# A minibinder for a Frankiaceae pentapeptide repeat protein

A tryptophan presents its broad indole ring from a short strand of the target, a pentapeptide repeat-containing protein from Frankiaceae. The starting design, a 91-residue minibinder, meets this strand with both a strand and a helix. Every structure and effect on binding here comes from a prediction model, so each is a presumably sensible estimate and none is a measurement.

Target sequence: MKRSVTVLGRPPTCDGVPRADLTGANLTDAWLINADLAGAQLTGATLTGARLDGTNLSTAMGLTAAQVAAARGDAWTRLPNDMQRPGSWPPYDPSVDLLVEGS

Starting binder: SNNYEIAIITLEPGDPPMPEEQFDEIERIVDEIKKEFGLSDEIAEEIKRLIREYRRLNRKGLLSKSARIIILIEKKDGVVTVTVEKNLKVN

Backbone model:
Amino acid sequence: MKRSVTVLGRPPTCDGVPRADLTGANLTDAWLINADLAGAQLTGATLTGARLDGTNLSTAMGLTAAQVAAARGDAWTRLPNDMQRPGSWPPYDPSVDLLVEGS
Amino acid sequence: SNNYEIAIITLEPGDPPMPEEQFDEIERIVDEIKKEFGLSDEIAEEIKRLIREYRRLNRKGLLSKSARIIILIEKKDGVVTVTVEKNLKVN
């Protein structure tokens, strides 16, 4: 149980401690809300239907375009720099812009 | 291999800080998770209370860089478990 929490969202981010190892993990339909998966190993993981709202995947390893296209991201989901955002993801939400305007 | 569902909500300081509309969206997502996982009203309200506590400290600028709340919600074979790790270290 404790390892699962550490693997999925709580890597120590400030020292050479290994990032989450999600190799082959079944994350089908998982809700990964604001999760910190920077540096996570996602080789062979299944992300079909996963919700990645606000999730940071910017330095994730083994992440493929197919995995990302099968998942759902939002305006705050971060991907590796060399990965194209799926066209299936909602565009930057104008209501979020309006809320920023009204904040 | 059986019915397994998982949701994780992570709250941590960012640069730039999370805007208020992102917190609004997360609270709406809690309602969706409540329906999907079958959470009791009591548990869903506890999750929102944690989010609002973090939100309040964030608005006041009181959260240290190491502050975080992680809410792990699992449903396995119809059994729902909610685990909370909370570190609200203030500056």

The binder's first strand pairs with the target through backbone hydrogen bonds to Trp31 and Ile33. Its first helix runs from the target's Trp76 to Trp31, while its second and third strands face the target's N-terminal segment. Each step alters the incumbent, the best design so far, and is judged against it.

## The paired strand and its surroundings

The first step puts isoleucine in place of Thr10, on the binder's first strand, and predicted affinity decreases. Threonine lies against the target's Asn34. Isoleucine keeps the backbone bond to Ile33, makes a backbone bond to Asn34 and reaches the target's Leu8 and Ala35. Elsewhere, the salt bridge from binder Glu85 to target Arg10 disappears. The added nonpolar contact apparently does not repay the loss of the hydroxyl or the bridge.

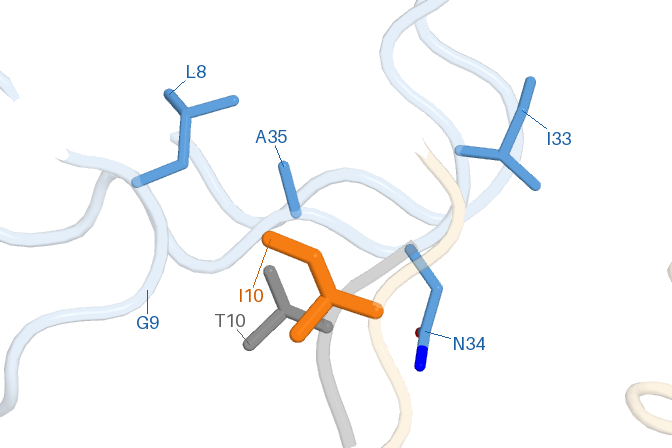
Isoleucine in place of Thr10 near the target's Leu8, Ile33, Asn34 and Ala35, with the old side chain gray, the new one orange and target residues blue. These views use one predicted model apiece and draw its polar contacts as dashes; the discussion ignores those that don't recur across predictions.

Next come leucine in place of Ile9, on the first strand, and tyrosine in place of Glu85, on the third. Predicted affinity falls. Leucine rests on the target's Ile33 as isoleucine does, but tyrosine only grazes Gly9 and cannot pair charges with Arg10. Binder Ile70 gains contact with target Pro12. The missing salt bridge is a plausible cause, though leucine's weaker preference for strands may contribute.

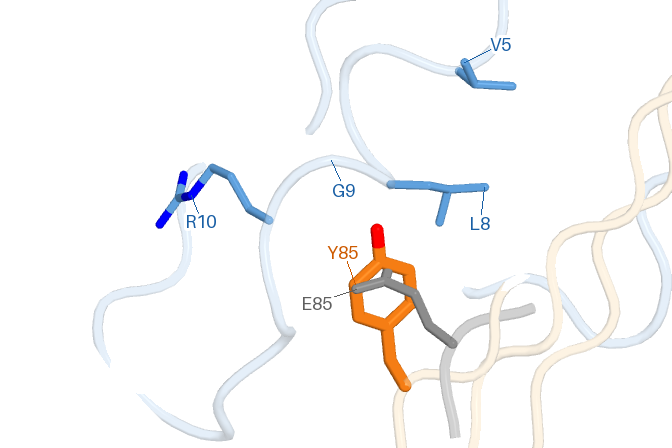
Tyrosine in place of Glu85, with the target's Val5, Leu8, Gly9 and Arg10.

With glutamine in place of Glu12, in the loop after the binder's first strand, predicted affinity increases. Glutamate sits close to the target's Asp36, one negative charge facing another, whereas glutamine forms a hydrogen bond with it. A neutral amide of almost the same size probably turns a repulsion into an attraction. This design becomes the incumbent, and Gln12 is carried forward.

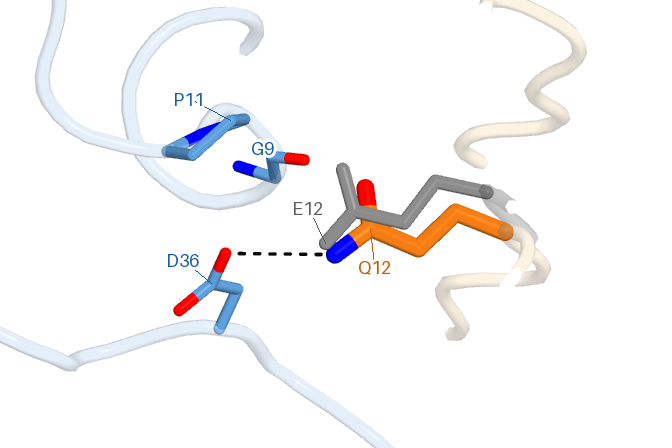
Glutamine in place of Glu12, with the target's Gly9, Pro11 and Asp36.

## The flanking loops and strands

Arginine in place of Glu20, in the binder's first helix, is combined with threonine in place of Arg68, on its second strand. Predicted affinity decreases sharply. Glu20 has no lasting contact, and the new arginine merely brushes the target's Asp97. Threonine settles against Pro11, which Arg68 only skims. However, the binder shifts and Gln12 loses its bond to the target's Asp36, which may outweigh these small gains.

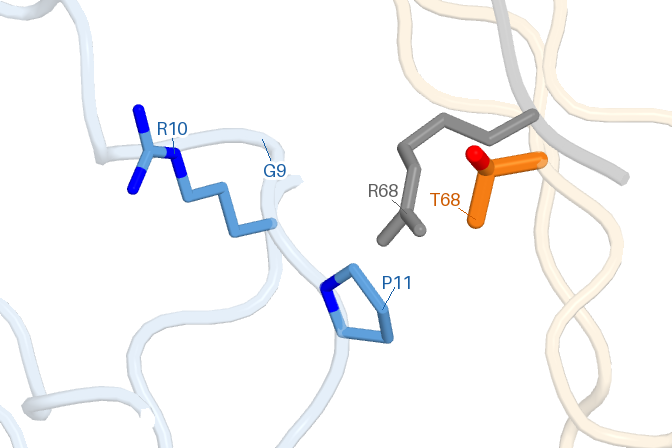
Threonine in place of Arg68, with the target's Gly9, Arg10 and Pro11.

Isoleucine in place of Thr10 returns, now with glutamine in place of Pro16 in the binder's loop. The decrease in predicted affinity is large. Isoleucine preserves threonine's backbone bonds to the target's Ile33 and Asn34 and adds contact with Ala35. Gln16 just reaches Asp97, where proline has no steady partner. These contacts do not explain the drop, though removing proline may loosen the loop.

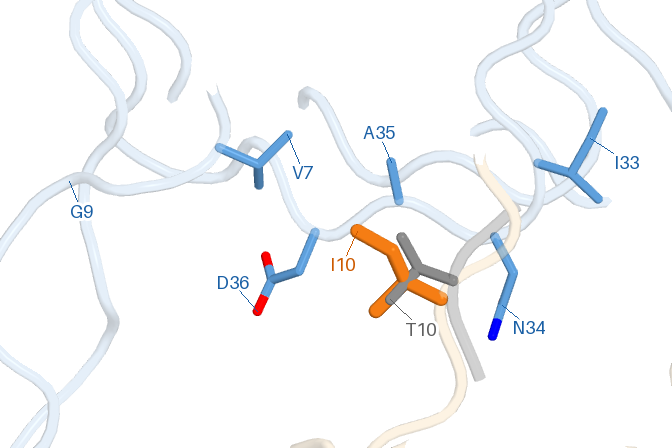
Isoleucine in place of Thr10, with the target's Gly9, Ile33, Asn34, Ala35 and Asp36.

Methionine in place of Glu5, early in the binder's first strand, leaves predicted affinity essentially unchanged. Neither side chain makes sustained contact with the target, which is probably why trading a charge for a nonpolar group matters so little. The incumbent keeps Glu5.

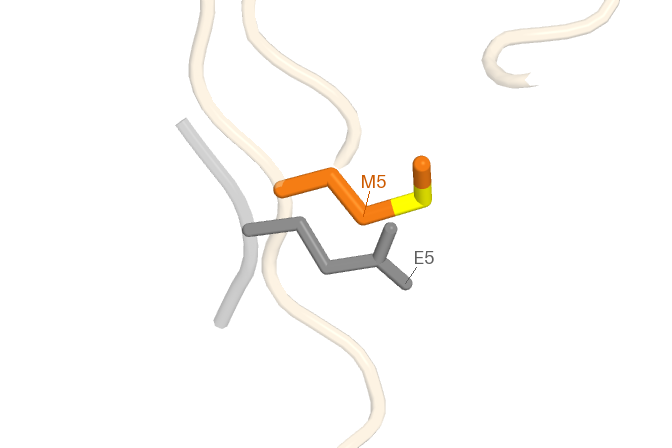
Methionine in place of Glu5, with no target residue near enough to be drawn.

The next step brings two aromatics to the binder's first strand, phenylalanine in place of Ile8 and tryptophan in place of Leu11. Predicted affinity drops steeply. In the incumbent, Ile8 lies against the target's Leu8 and bonds through its backbone to Trp31 and Ile33, while Leu11 lightly touches Asn34. The variant cannot be placed reliably on the target. Either ring could crowd the strand pairing or disturb the binder's fold.

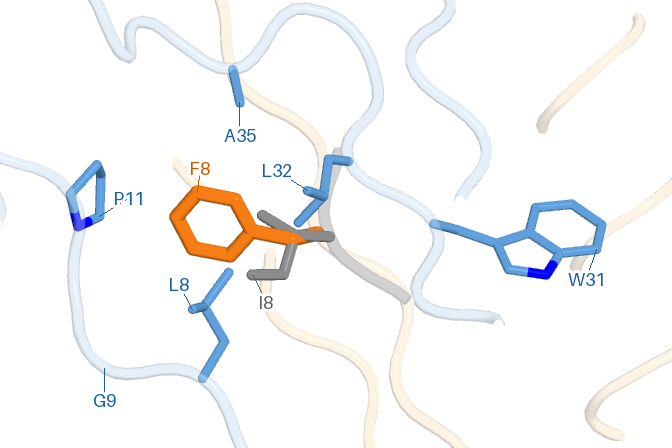
Phenylalanine in place of Ile8, with the target's Leu8, Trp31, Leu32 and Ala35.

Serine in place of Ala7, on the first strand, and leucine in place of Met18, in the loop, together bring a large decrease in predicted affinity. Ala7 sits against the target's Trp31 and Met18 against Asn34, but the variant's binding arrangement is uncertain. A hydroxyl may suit the indole less well than a plain methyl, and branched leucine may not fit where flexible methionine does.

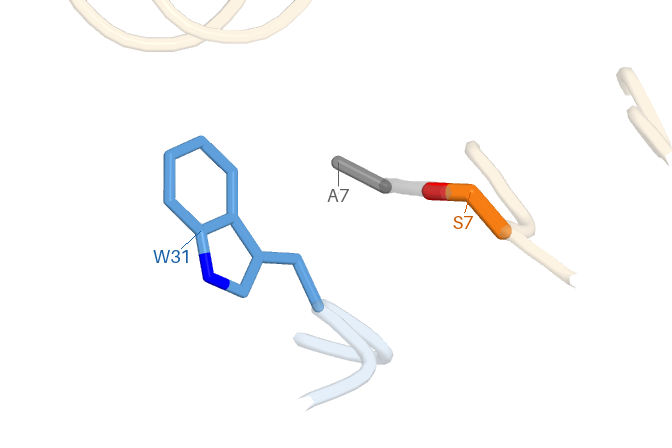
Serine in place of Ala7, beside the target's Trp31.

## The helix facing the target's Trp31 and Trp76

In the binder's first helix, glutamine goes in place of Ile29 and aspartate in place of Glu36. Predicted affinity decreases. Ile29 touches the target's Trp31, Ile33 and Asp53; glutamine stays against the first two and hydrogen-bonds to Asp53. Asp36 of the binder hydrogen-bonds to Trp31, where the longer glutamate lies against it. Binder Thr10 gains contact with Asn34, but binder Glu32 loses its salt bridge to Arg51. The new bonds seem a poor exchange for that bridge and for nonpolar cover.

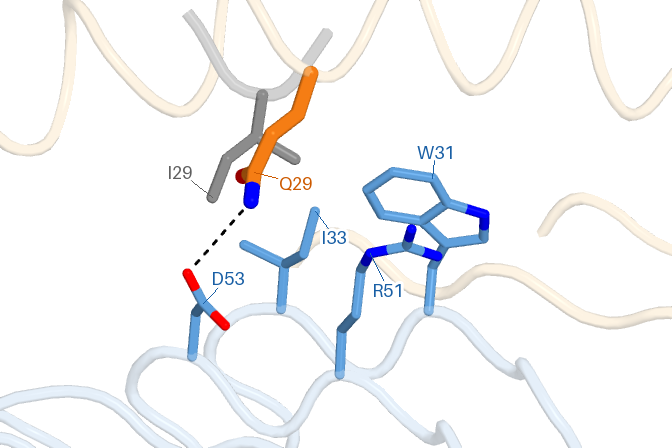
Glutamine in place of Ile29, with the target's Trp31, Ile33, Arg51 and Asp53.

Predicted affinity decreases greatly with lysine in place of Glu32, in the same helix, and threonine in place of Ile70, on the second strand. Lysine still lies along the target's Trp31, but it offers Arg51 a like charge where glutamate forms a salt bridge. Threonine gives up isoleucine's contact with Gly9. The binder moves, and its Ile8, Gln12 and Glu36 find new interactions with the target's Leu32, Asp36 and Trp31, respectively. Charge reversal is a likely cost, although it is not tested alone.

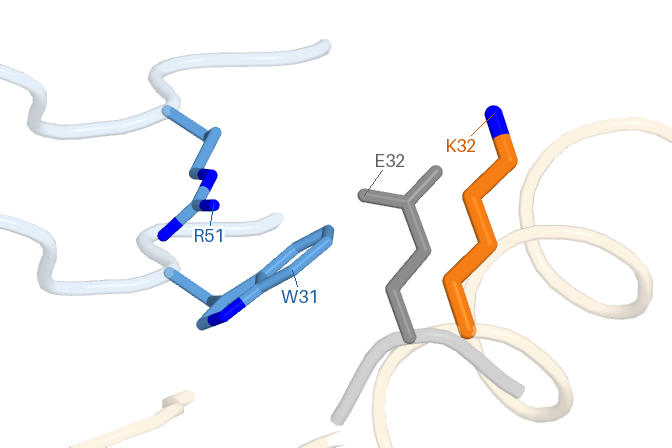
Lysine in place of Glu32, with the target's Trp31 and Arg51.

Alanine in place of Pro16, in the loop, accompanies lysine in place of Gln22, early in the helix, and predicted affinity goes down. Neither proline nor alanine holds a target contact. Lysine remains against the target's Trp76 but lacks glutamine's hydrogen bond to Asn34, and binder Met18 also parts from Asn34. This suggests that an amide suits the asparagine better, though a looser loop could share the blame.

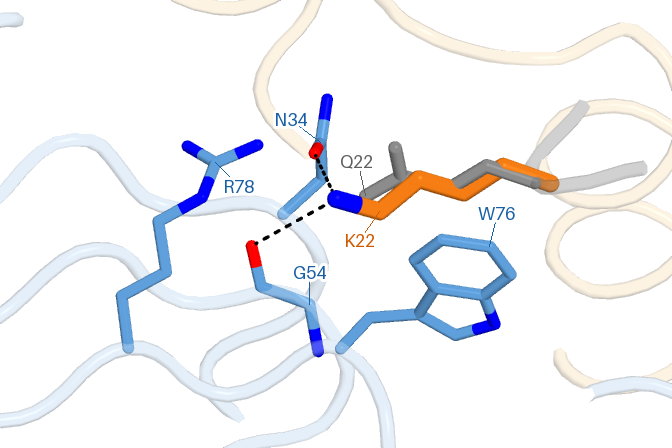
Lysine in place of Gln22, with the earlier binder laid onto the new pose beside the target's Asn34, Gly54, Trp76 and Arg78.

Histidine in place of the binder's Ile33, further along the helix, lowers predicted affinity greatly on its own. Isoleucine presses against the target's Trp31, whereas the histidine variant has no dependable position on the target. A flat, polar ring probably cannot reproduce the fit of an aliphatic side chain against the indole.

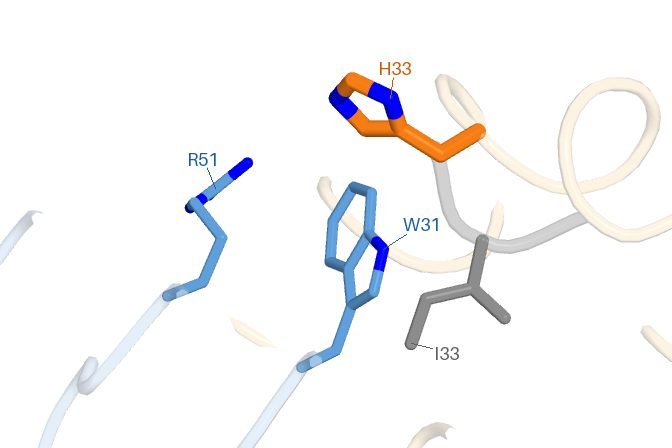
Histidine in place of the binder's Ile33, laid onto the earlier design's pose beside the target's Trp31 and Arg51.

For valine in place of Phe37, a helical turn later, the predicted decrease in affinity is also large. Phenylalanine reaches the target's Trp31, and valine makes no lasting contact. Both are hydrophobic, so the position appears to need reach as well as nonpolar character.

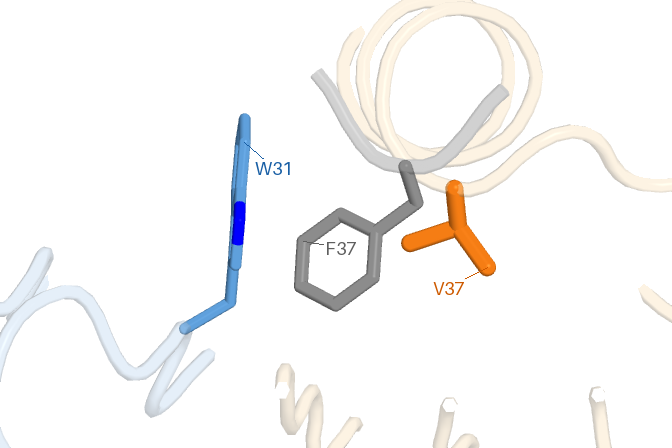
Valine in place of Phe37, beside the target's Trp31.

Aspartate in place of Ile26 and arginine in place of Glu32, both in this helix, cut predicted affinity sharply. In the incumbent, Ile26 touches the target's Ile33, and Glu32 lies on Trp31 while pairing with Arg51. No trustworthy arrangement emerges for the variant. Arginine, like lysine earlier, would face Arg51 with a positive charge, and aspartate would bring a charge beside a nonpolar residue. Either could be responsible.

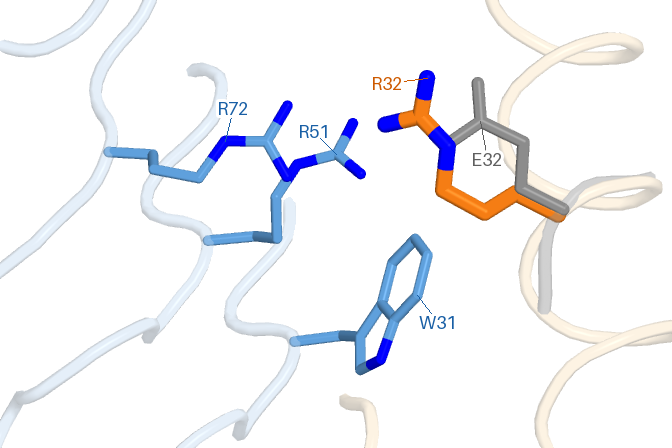
Arginine in place of Glu32, laid onto the earlier design's pose with the target's Trp31, Arg51 and Arg72.

## Around the target's Gly9, Trp31 and Asn34

A step on the binder's first and second strands puts methionine in place of Ala7 and glutamate in place of Ile70. Predicted affinity decreases markedly. Ala7 meets the target's Trp31 and Ile70 meets Gly9, but the variant's contacts are too uncertain to read. Methionine may be too long for alanine's space, and glutamate, like threonine earlier, is polar where the incumbent is not. Neither position is ever varied alone.

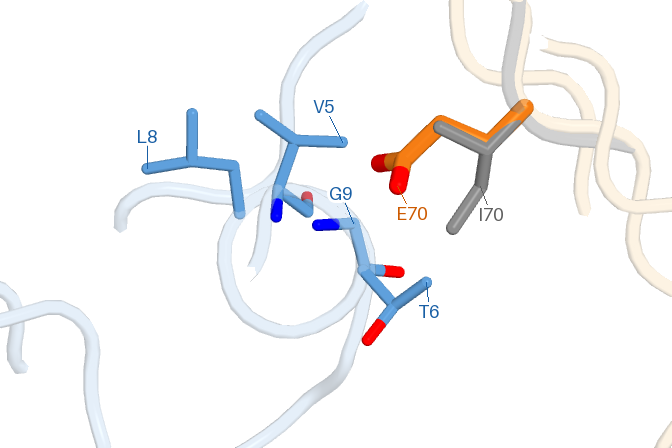
Glutamate in place of Ile70, laid onto the earlier design's pose with the target's Val5, Thr6, Leu8 and Gly9.

When isoleucine in place of Thr10 is paired with leucine in place of Gln12, at the end of the first strand and just beyond, predicted affinity falls a long way. The incumbent bonds to the target's Ile33 and Asn34 through Thr10's backbone and to Asp36 through Gln12. The variant finds no convincing placement. Leucine's side chain cannot donate a hydrogen bond to Asp36, which probably compounds the cost already seen for isoleucine.

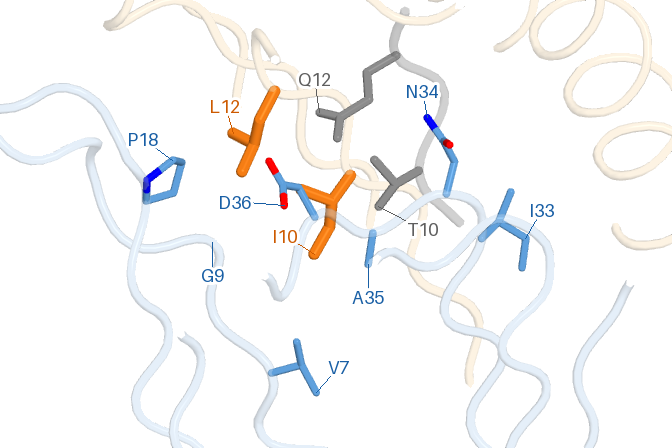
Isoleucine in place of Thr10 and leucine in place of Gln12, with the target's Gly9, Ile33, Asn34, Ala35 and Asp36.

With alanine in place of Glu21 and threonine in place of Ile26, both in the binder's first helix, predicted affinity increases. Alanine keeps glutamate's contact with the target's Trp76 and adds Val96. Threonine trades isoleucine's contact with the target's Ile33 for a hydrogen bond to Asn34. A methyl plausibly suits the nonpolar patch, and a neutral hydroxyl can serve Asn34 without the charge of the aspartate tried earlier. Their shares cannot be separated, and both are carried forward.

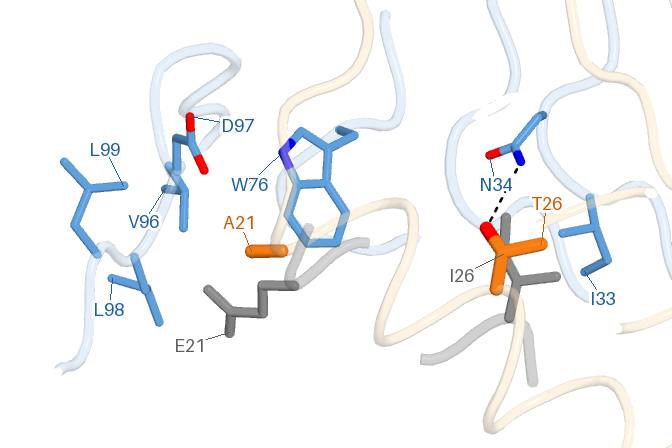
Alanine in place of Glu21 and threonine in place of Ile26, with the target's Ile33, Asn34, Trp76 and Val96.

## The whole interface

This last incumbent is the best design overall. It differs from the start at Gln12, Ala21 and Thr26, its modelled interface is confident, and its predicted affinity is far higher.

Final binder: SNNYEIAIITLQPGDPPMPEAQFDETERIVDEIKKEFGLSDEIAEEIKRLIREYRRLNRKGLLSKSARIIILIEKKDGVVTVTVEKNLKVN

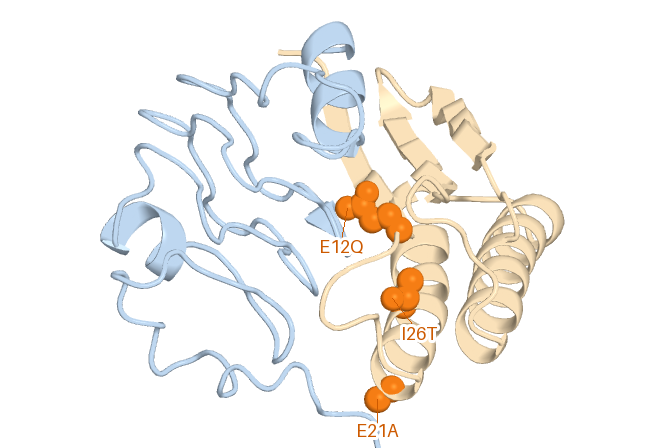
The final complex, with the target pale blue, the binder pale orange and side chains that differ from the start as orange spheres.

The predictions favor a binder that pairs a strand, here positions 6 to 10, with the target's Trp31 and Ile33 and surrounds the indole with nonpolar side chains. Single substitutions support an aliphatic residue at binder position 33 and a large aromatic at 37. Paired substitutions suggest, less firmly, keeping Ala7, Ile8 and Ile29, along with Ile70 beside the target's N-terminal segment.

Around this core, the predictions favor matched polar partners: acids at binder positions 32 and 85 for the target's Arg51 and Arg10, a neutral amide at 12 for Asp36, and Gln22 and Thr26 for Asn34. Threonine fares better than isoleucine at 10, and alanine at 21 appears to suit the target's Trp76 and Val96.

They weigh against like charges facing the target's Asp36 or Arg51, bulky additions to the paired strand, and polar or shortened side chains in the nonpolar cover of Trp31. A new contact is no guarantee of higher predicted affinity, especially when it costs an existing salt bridge or moves the binder.